# An antibody meets a DUF3168 protein, one side chain at a time

The starting design is an antibody Fv whose loops sit against a patch of helix and neighboring loops on its target, a DUF3168 domain-containing protein from Nocardioides simplex.

Target sequence: MVDERVHRDVIVGLLTAAGLVDSAAKPIVFDYGNVPGADGNAGTLPPIHLLLTVERRAAGVFRAGRAGVSGWRITLRGVGRTVDEARWALNKATGALDEQNLLIGGKTSTPVTFNISQAISKDDGRFSGLVAWTYAL

Starting design: VH: EVQLQQSGAELVKPGASVKLSCKASGYTFTQYSMHWVKQRPGRGLEWIGRINPDDGDTKYNLKFKSKATLTVDKPSSTAYMQLSSLTSEDSAVYYCARKHIVADDAMDYWGQGTTLTVSS VL: QAVVTQESALTTSPGETVTLTCRSSTGALGDEYSVNWVQEKPRHLFTGLIGGDGKRVPGVPARFSGSLIGNKAALTITGAQTEDEAIYFCALVNFSSAVFGGGTKLTVL

Antibody residues are marked heavy or light and numbered sequentially along each chain; all others belong to the target. Heavy Ile101, heavy Val102 and light Phe95 gather around the target's Trp88. Salt bridges join heavy Asp54 to Lys92, heavy Lys59 to Asp84, and heavy Asp104 to Arg81, while heavy His100 and heavy Asp105 meet the loop carrying Ser23.

Each round makes substitutions in the parent, the best design so far. All structures and effects here come from computation, with nothing measured in the lab.

## The heavy chain at Ser23 and Trp88

What does tryptophan in place of heavy Tyr32 do? It is predicted to be harmless but no help, and the parent stays. In CDR-H1, the tyrosine only grazes Ser23, whereas the larger ring rests against it. Extra contact with this small polar residue seems to be worth little.

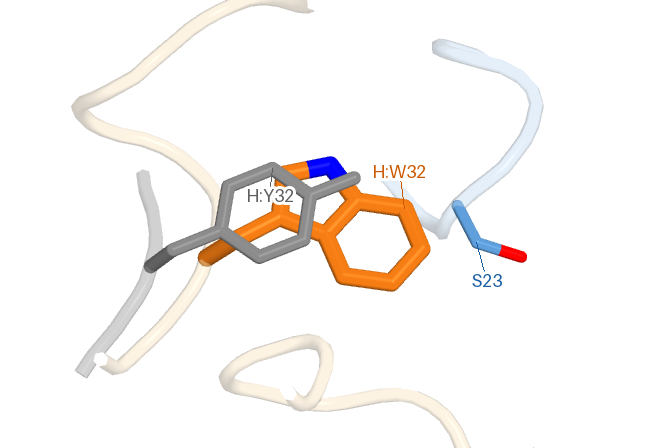
Tryptophan (orange) in place of heavy Tyr32 (gray), beside the target's Ser23 (blue). Dashes in these pictures mark polar contacts in a single prediction; only those that persist from model to model count as bonds in the text.

How about alanine in place of heavy Val102, in CDR-H3? This design is predicted to bind more tightly and becomes the parent. Valine touches Ile28, Ile48 and Trp88; alanine keeps only Trp88, while light Phe95 gains contact with Ile48. The smaller side chain may let the surrounding loops settle more comfortably onto this hydrophobic patch.

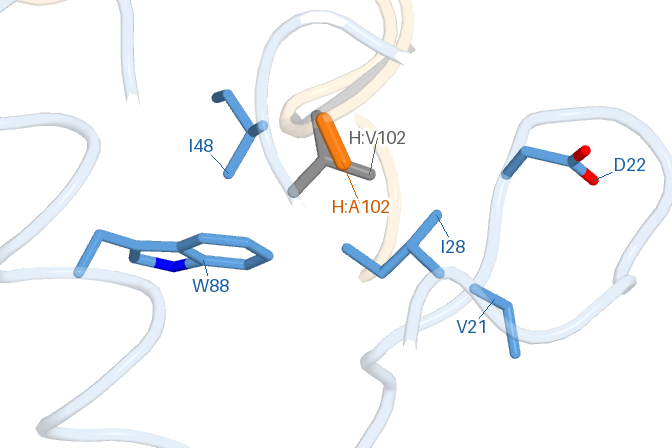
Alanine in place of heavy Val102, with Ile28, Ile48 and Trp88.

What happens with lysine in place of heavy His100? Binding is predicted to be much weaker, so histidine stays. The histidine lies against Asp22 and Ser23 and hydrogen-bonds to the Asp22 backbone. Lysine adds contact with Val21 but loses that bond, and light Phe95 leaves Ile48. A flexible positive charge near an aspartate apparently cannot replace a well-placed ring.

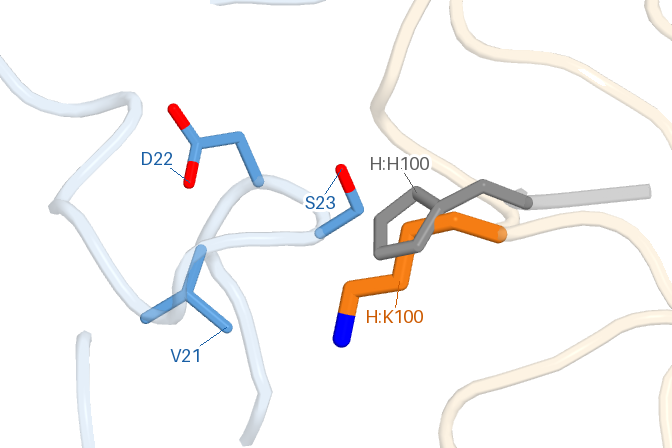
Lysine in place of heavy His100, with Val21, Asp22 and Ser23.

## CDR-H2 and the target helix

How does the design fare with leucine in place of heavy Asn52, tyrosine in place of heavy Asp54 and valine in place of light Asn94? It is far less likely to bind, by the model, and is dropped. Leucine skims Trp88 just as asparagine does. Tyrosine leans on Lys92 but gives up the aspartate's salt bridge to it and hydrogen bond to Trp88, and valine loses contact with Thr82. The lost polar bonds are plausible culprits, though no substitution is isolated.

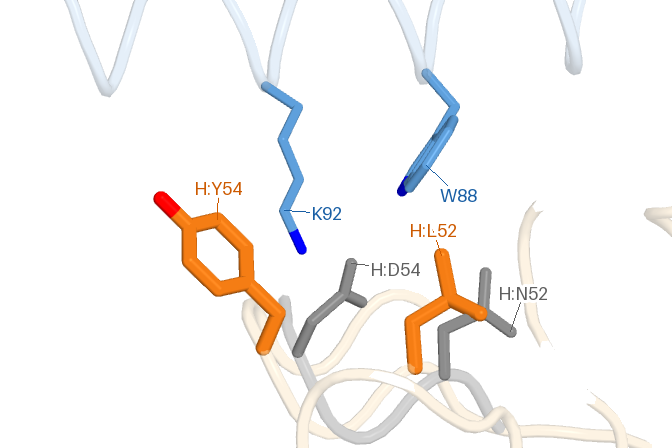
Leucine in place of heavy Asn52 and tyrosine in place of heavy Asp54, with Trp88 and Lys92.

And glutamine in place of heavy Asn52, alone? It is predicted to bind about as tightly as the parent, which stands. The longer amide still only brushes Trp88, suggesting that this position contributes little directly.

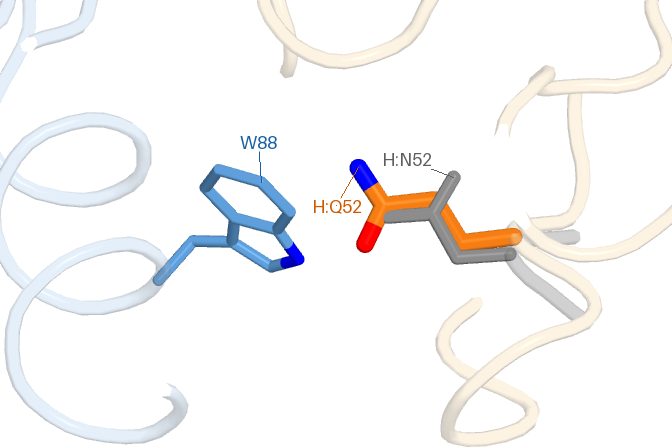
Glutamine in place of heavy Asn52, near Trp88.

## CDR-H3 around Pro47 and Ile48

What comes of tryptophan in place of heavy Asp104? The substitution is predicted to be neutral and is not kept. Both side chains touch Pro47. Tryptophan trades the salt bridge with Arg81 for packing against that arginine and a hydrogen bond to the Leu45 backbone. These quite different interactions appear to balance.

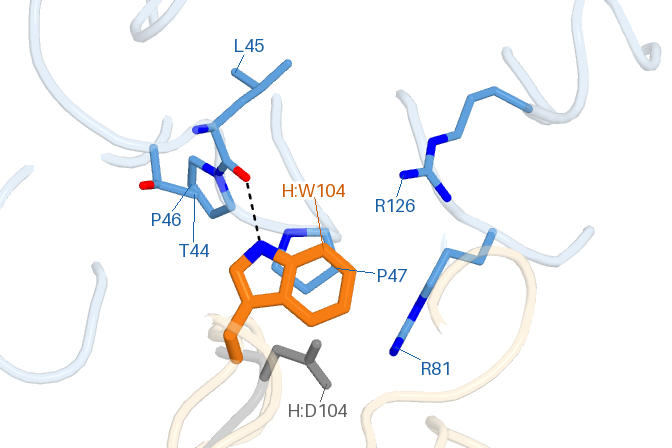
Tryptophan in place of heavy Asp104, with Leu45, Pro47 and Arg81.

What about phenylalanine in place of heavy Ala102? It is predicted to be very harmful, and alanine remains. Where alanine meets just Trp88, the ring also reaches Leu20, Ile28, Ile48 and Ala89, while light Phe95 loses Ile48. More contact need not mean a better fit: bulk here probably disturbs how the neighboring loops sit.

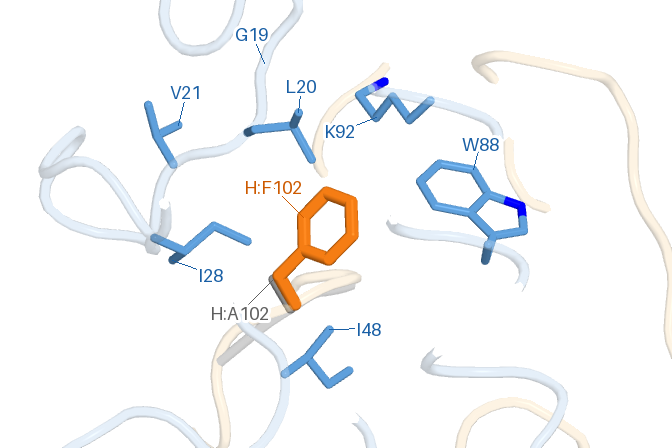
Phenylalanine in place of heavy Ala102, with Leu20, Ile28, Ile48 and Trp88.

What if a round combines isoleucine in place of heavy Gln31, valine in place of heavy Ala102 and arginine in place of light Asp53? The result is predicted to bind far more weakly and is set aside. Heavy position 31 shifts its faint contact from Val21 to Asp22. Arginine, unlike the aspartate, reaches Thr44 and hydrogen-bonds to the Leu45 backbone. Valine regains Ile28 and Ile48 as light Phe95 again loses Ile48. Undoing the alanine likely explains part of the decline, but the other substitutions may contribute.

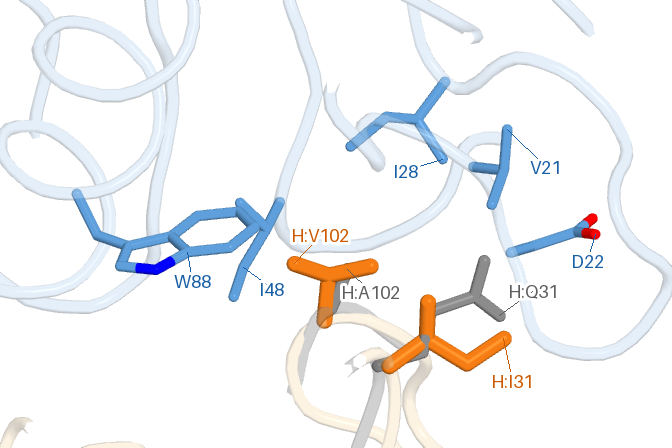
Isoleucine in place of heavy Gln31 and valine in place of heavy Ala102, with Val21, Asp22, Ile28, Ile48 and Trp88.

## CDR-L3 and the heavy chain's polar contacts

How does leucine in place of light Phe95 turn out? It is predicted to be helpful and is carried forward. Phenylalanine touches Ile48, Asp84, Glu85 and Trp88. Leucine keeps Glu85 and Trp88, and its backbone now hydrogen-bonds to Glu85. Next door, light Ser96 gains packing and a hydrogen bond with Thr82. A smaller hydrophobic side chain seems to let CDR-L3 form polar bonds that outweigh the Ile48 contact.

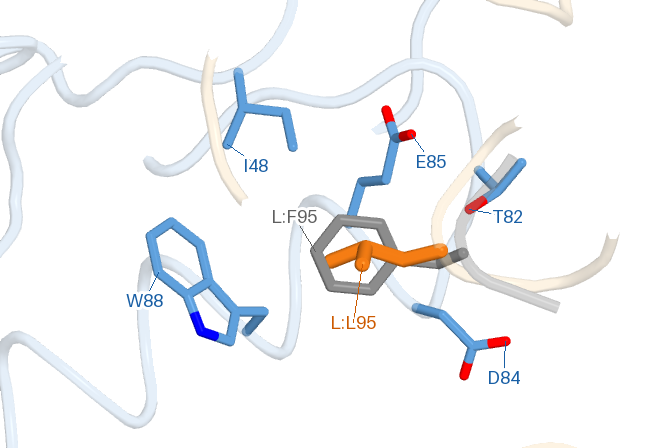
Leucine in place of light Phe95, with Ile48, Thr82, Asp84, Glu85 and Trp88.

What follows from asparagine in place of both heavy Asp54 and heavy Asp55, plus glycine in place of light Leu95? This variant is much less likely to bind, by the model, and the parent holds. It cannot be placed reliably on the target, so its contacts are unknown. In the parent, heavy Asp54 pairs with Lys92, heavy Asp55 makes no lasting contact, and light Leu95 meets Glu85 and Trp88. Removing charge and hydrophobic packing together may cost too much.

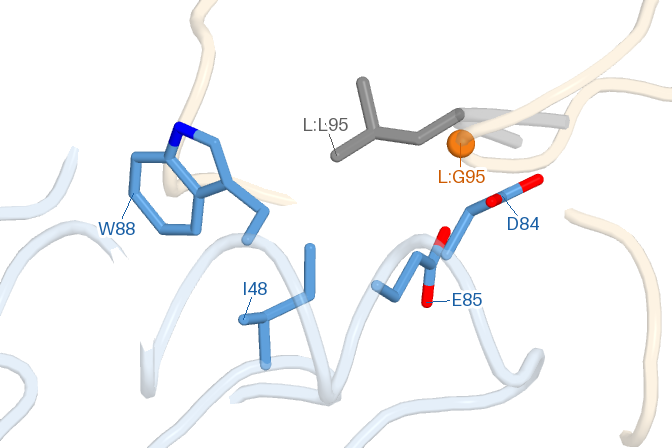
Glycine in place of light Leu95, overlaid on the parent's pose, with Ile48, Asp84, Glu85 and Trp88.

Does valine in place of heavy Gln31 make a difference? It is predicted to bind more weakly, so glutamine stays. A glancing contact with Val21 gives way to an equally faint one with Gly19, which does not explain the loss.

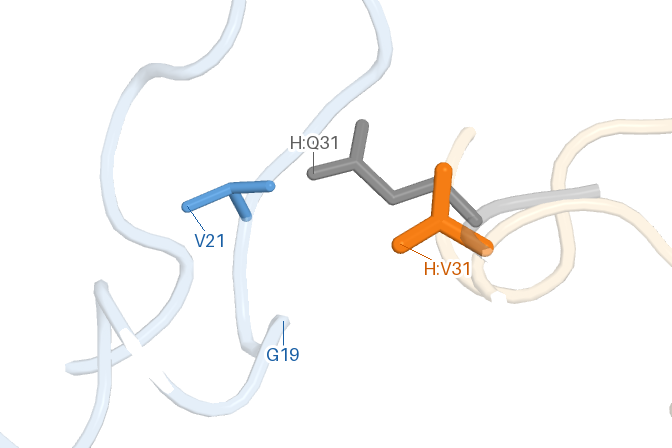
Valine in place of heavy Gln31, with Gly19 and Val21.

What does serine in place of light Leu95 bring? It is predicted to be very harmful, and leucine is retained. Serine still touches Glu85 and hydrogen-bonds to Thr82, and heavy Asp54 gains packing against Lys92. However, leucine's Trp88 contact and backbone bond to Glu85 disappear, and light Ser96 lets go of Thr82. This position seems to need enough hydrophobic bulk to reach Trp88.

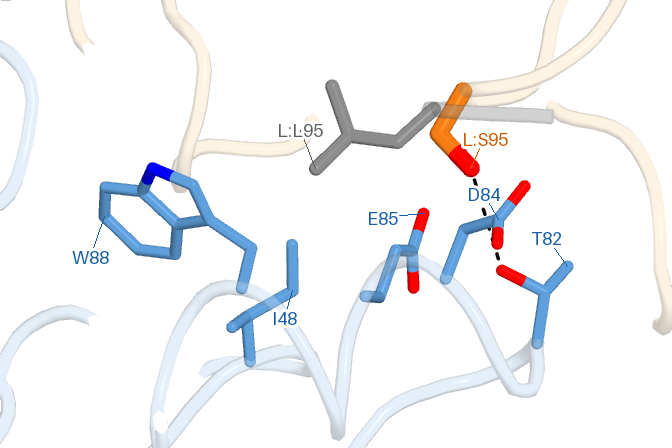
Serine in place of light Leu95, with Thr82, Glu85 and Trp88.

What is the effect of leucine in place of heavy Asn52, with asparagine in place of both light Gly54 and light Ser96? The combination is predicted to bind more tightly and becomes the parent. Heavy position 52 still only skims Trp88, and light position 54 makes no steady contact either way. Light Asn96 keeps serine's hydrogen bonds to Thr82 and Asp84 and extends its packing from Thr82 to Asp84 as well, while light Asn94 loses Thr82. That closer fit could explain the gain, but no single substitution can be credited.

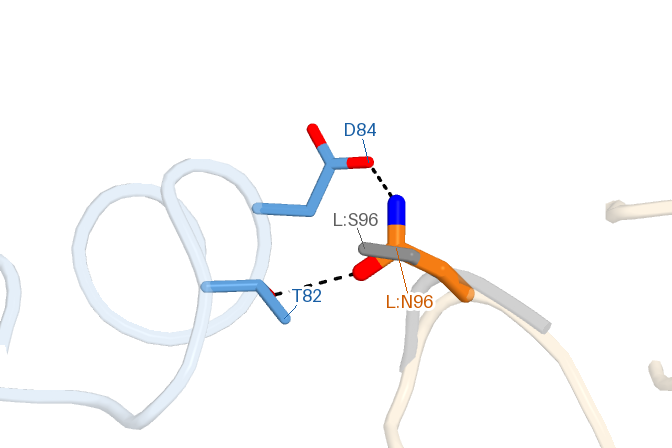
Asparagine in place of light Ser96, with Thr82 and Asp84.

How about glutamine in place of heavy Asp105, in CDR-H3? The design is predicted to bind much more weakly, and aspartate stays. Both residues hydrogen-bond to Ser23, so the contacts leave this unexplained. Aspartate's charge or shorter reach may matter to the loop's shape.

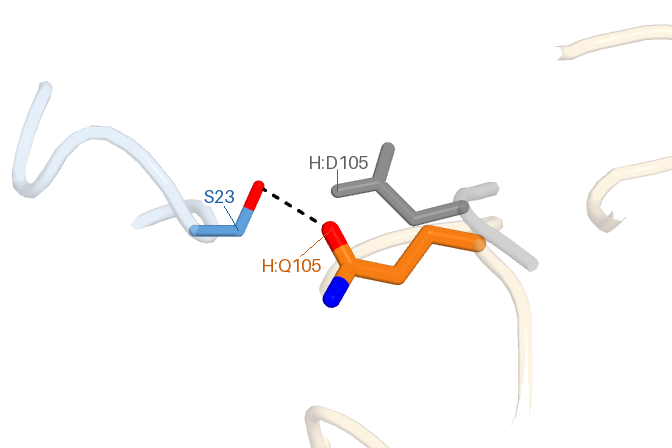
Glutamine in place of heavy Asp105, beside Ser23.

## The whole interface

The best design has leucine in place of heavy Asn52, alanine in place of heavy Val102, leucine in place of light Phe95, and asparagine in place of light Gly54 and light Ser96. Its interface is modelled confidently, and it is predicted to bind far more tightly than the starting design.

Final design: VH: EVQLQQSGAELVKPGASVKLSCKASGYTFTQYSMHWVKQRPGRGLEWIGRILPDDGDTKYNLKFKSKATLTVDKPSSTAYMQLSSLTSEDSAVYYCARKHIAADDAMDYWGQGTTLTVSS VL: QAVVTQESALTTSPGETVTLTCRSSTGALGDEYSVNWVQEKPRHLFTGLIGGDNKRVPGVPARFSGSLIGNKAALTITGAQTEDEAIYFCALVNLNSAVFGGGTKLTVL

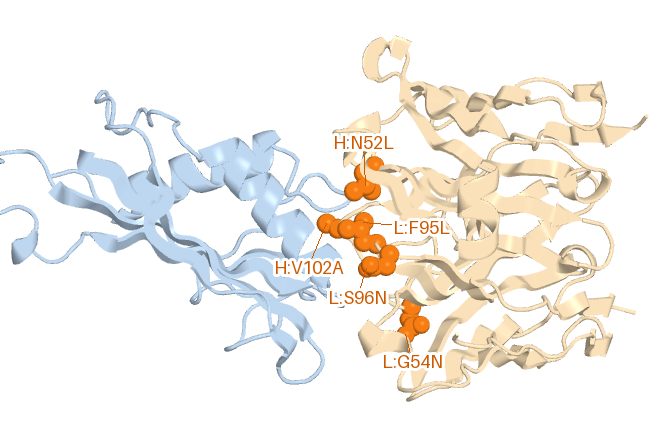
The final complex, with the target pale blue, the antibody pale orange and the substituted side chains as orange spheres.

The predictions favor modestly sized hydrophobic side chains around Trp88: alanine at heavy 102 and leucine at light 95, alongside the unvaried heavy Ile101. Around them, they favor histidine at heavy 100 and aspartate at heavy 105 against the Ser23 loop, and a hydrogen-bonding residue at light 96 for Thr82 and Asp84. The salt bridges from heavy Asp54 to Lys92 and heavy Lys59 to Asp84 persist, though neither is tested alone, while heavy 104 accepts aspartate or tryptophan beside Arg81.

They argue against bulk at heavy 102, a small polar residue at light 95, lysine at heavy 100, glutamine at heavy 105 and valine at heavy 31. On this target, the model favors a compact hydrophobic center that leaves the surrounding polar bonds room to form.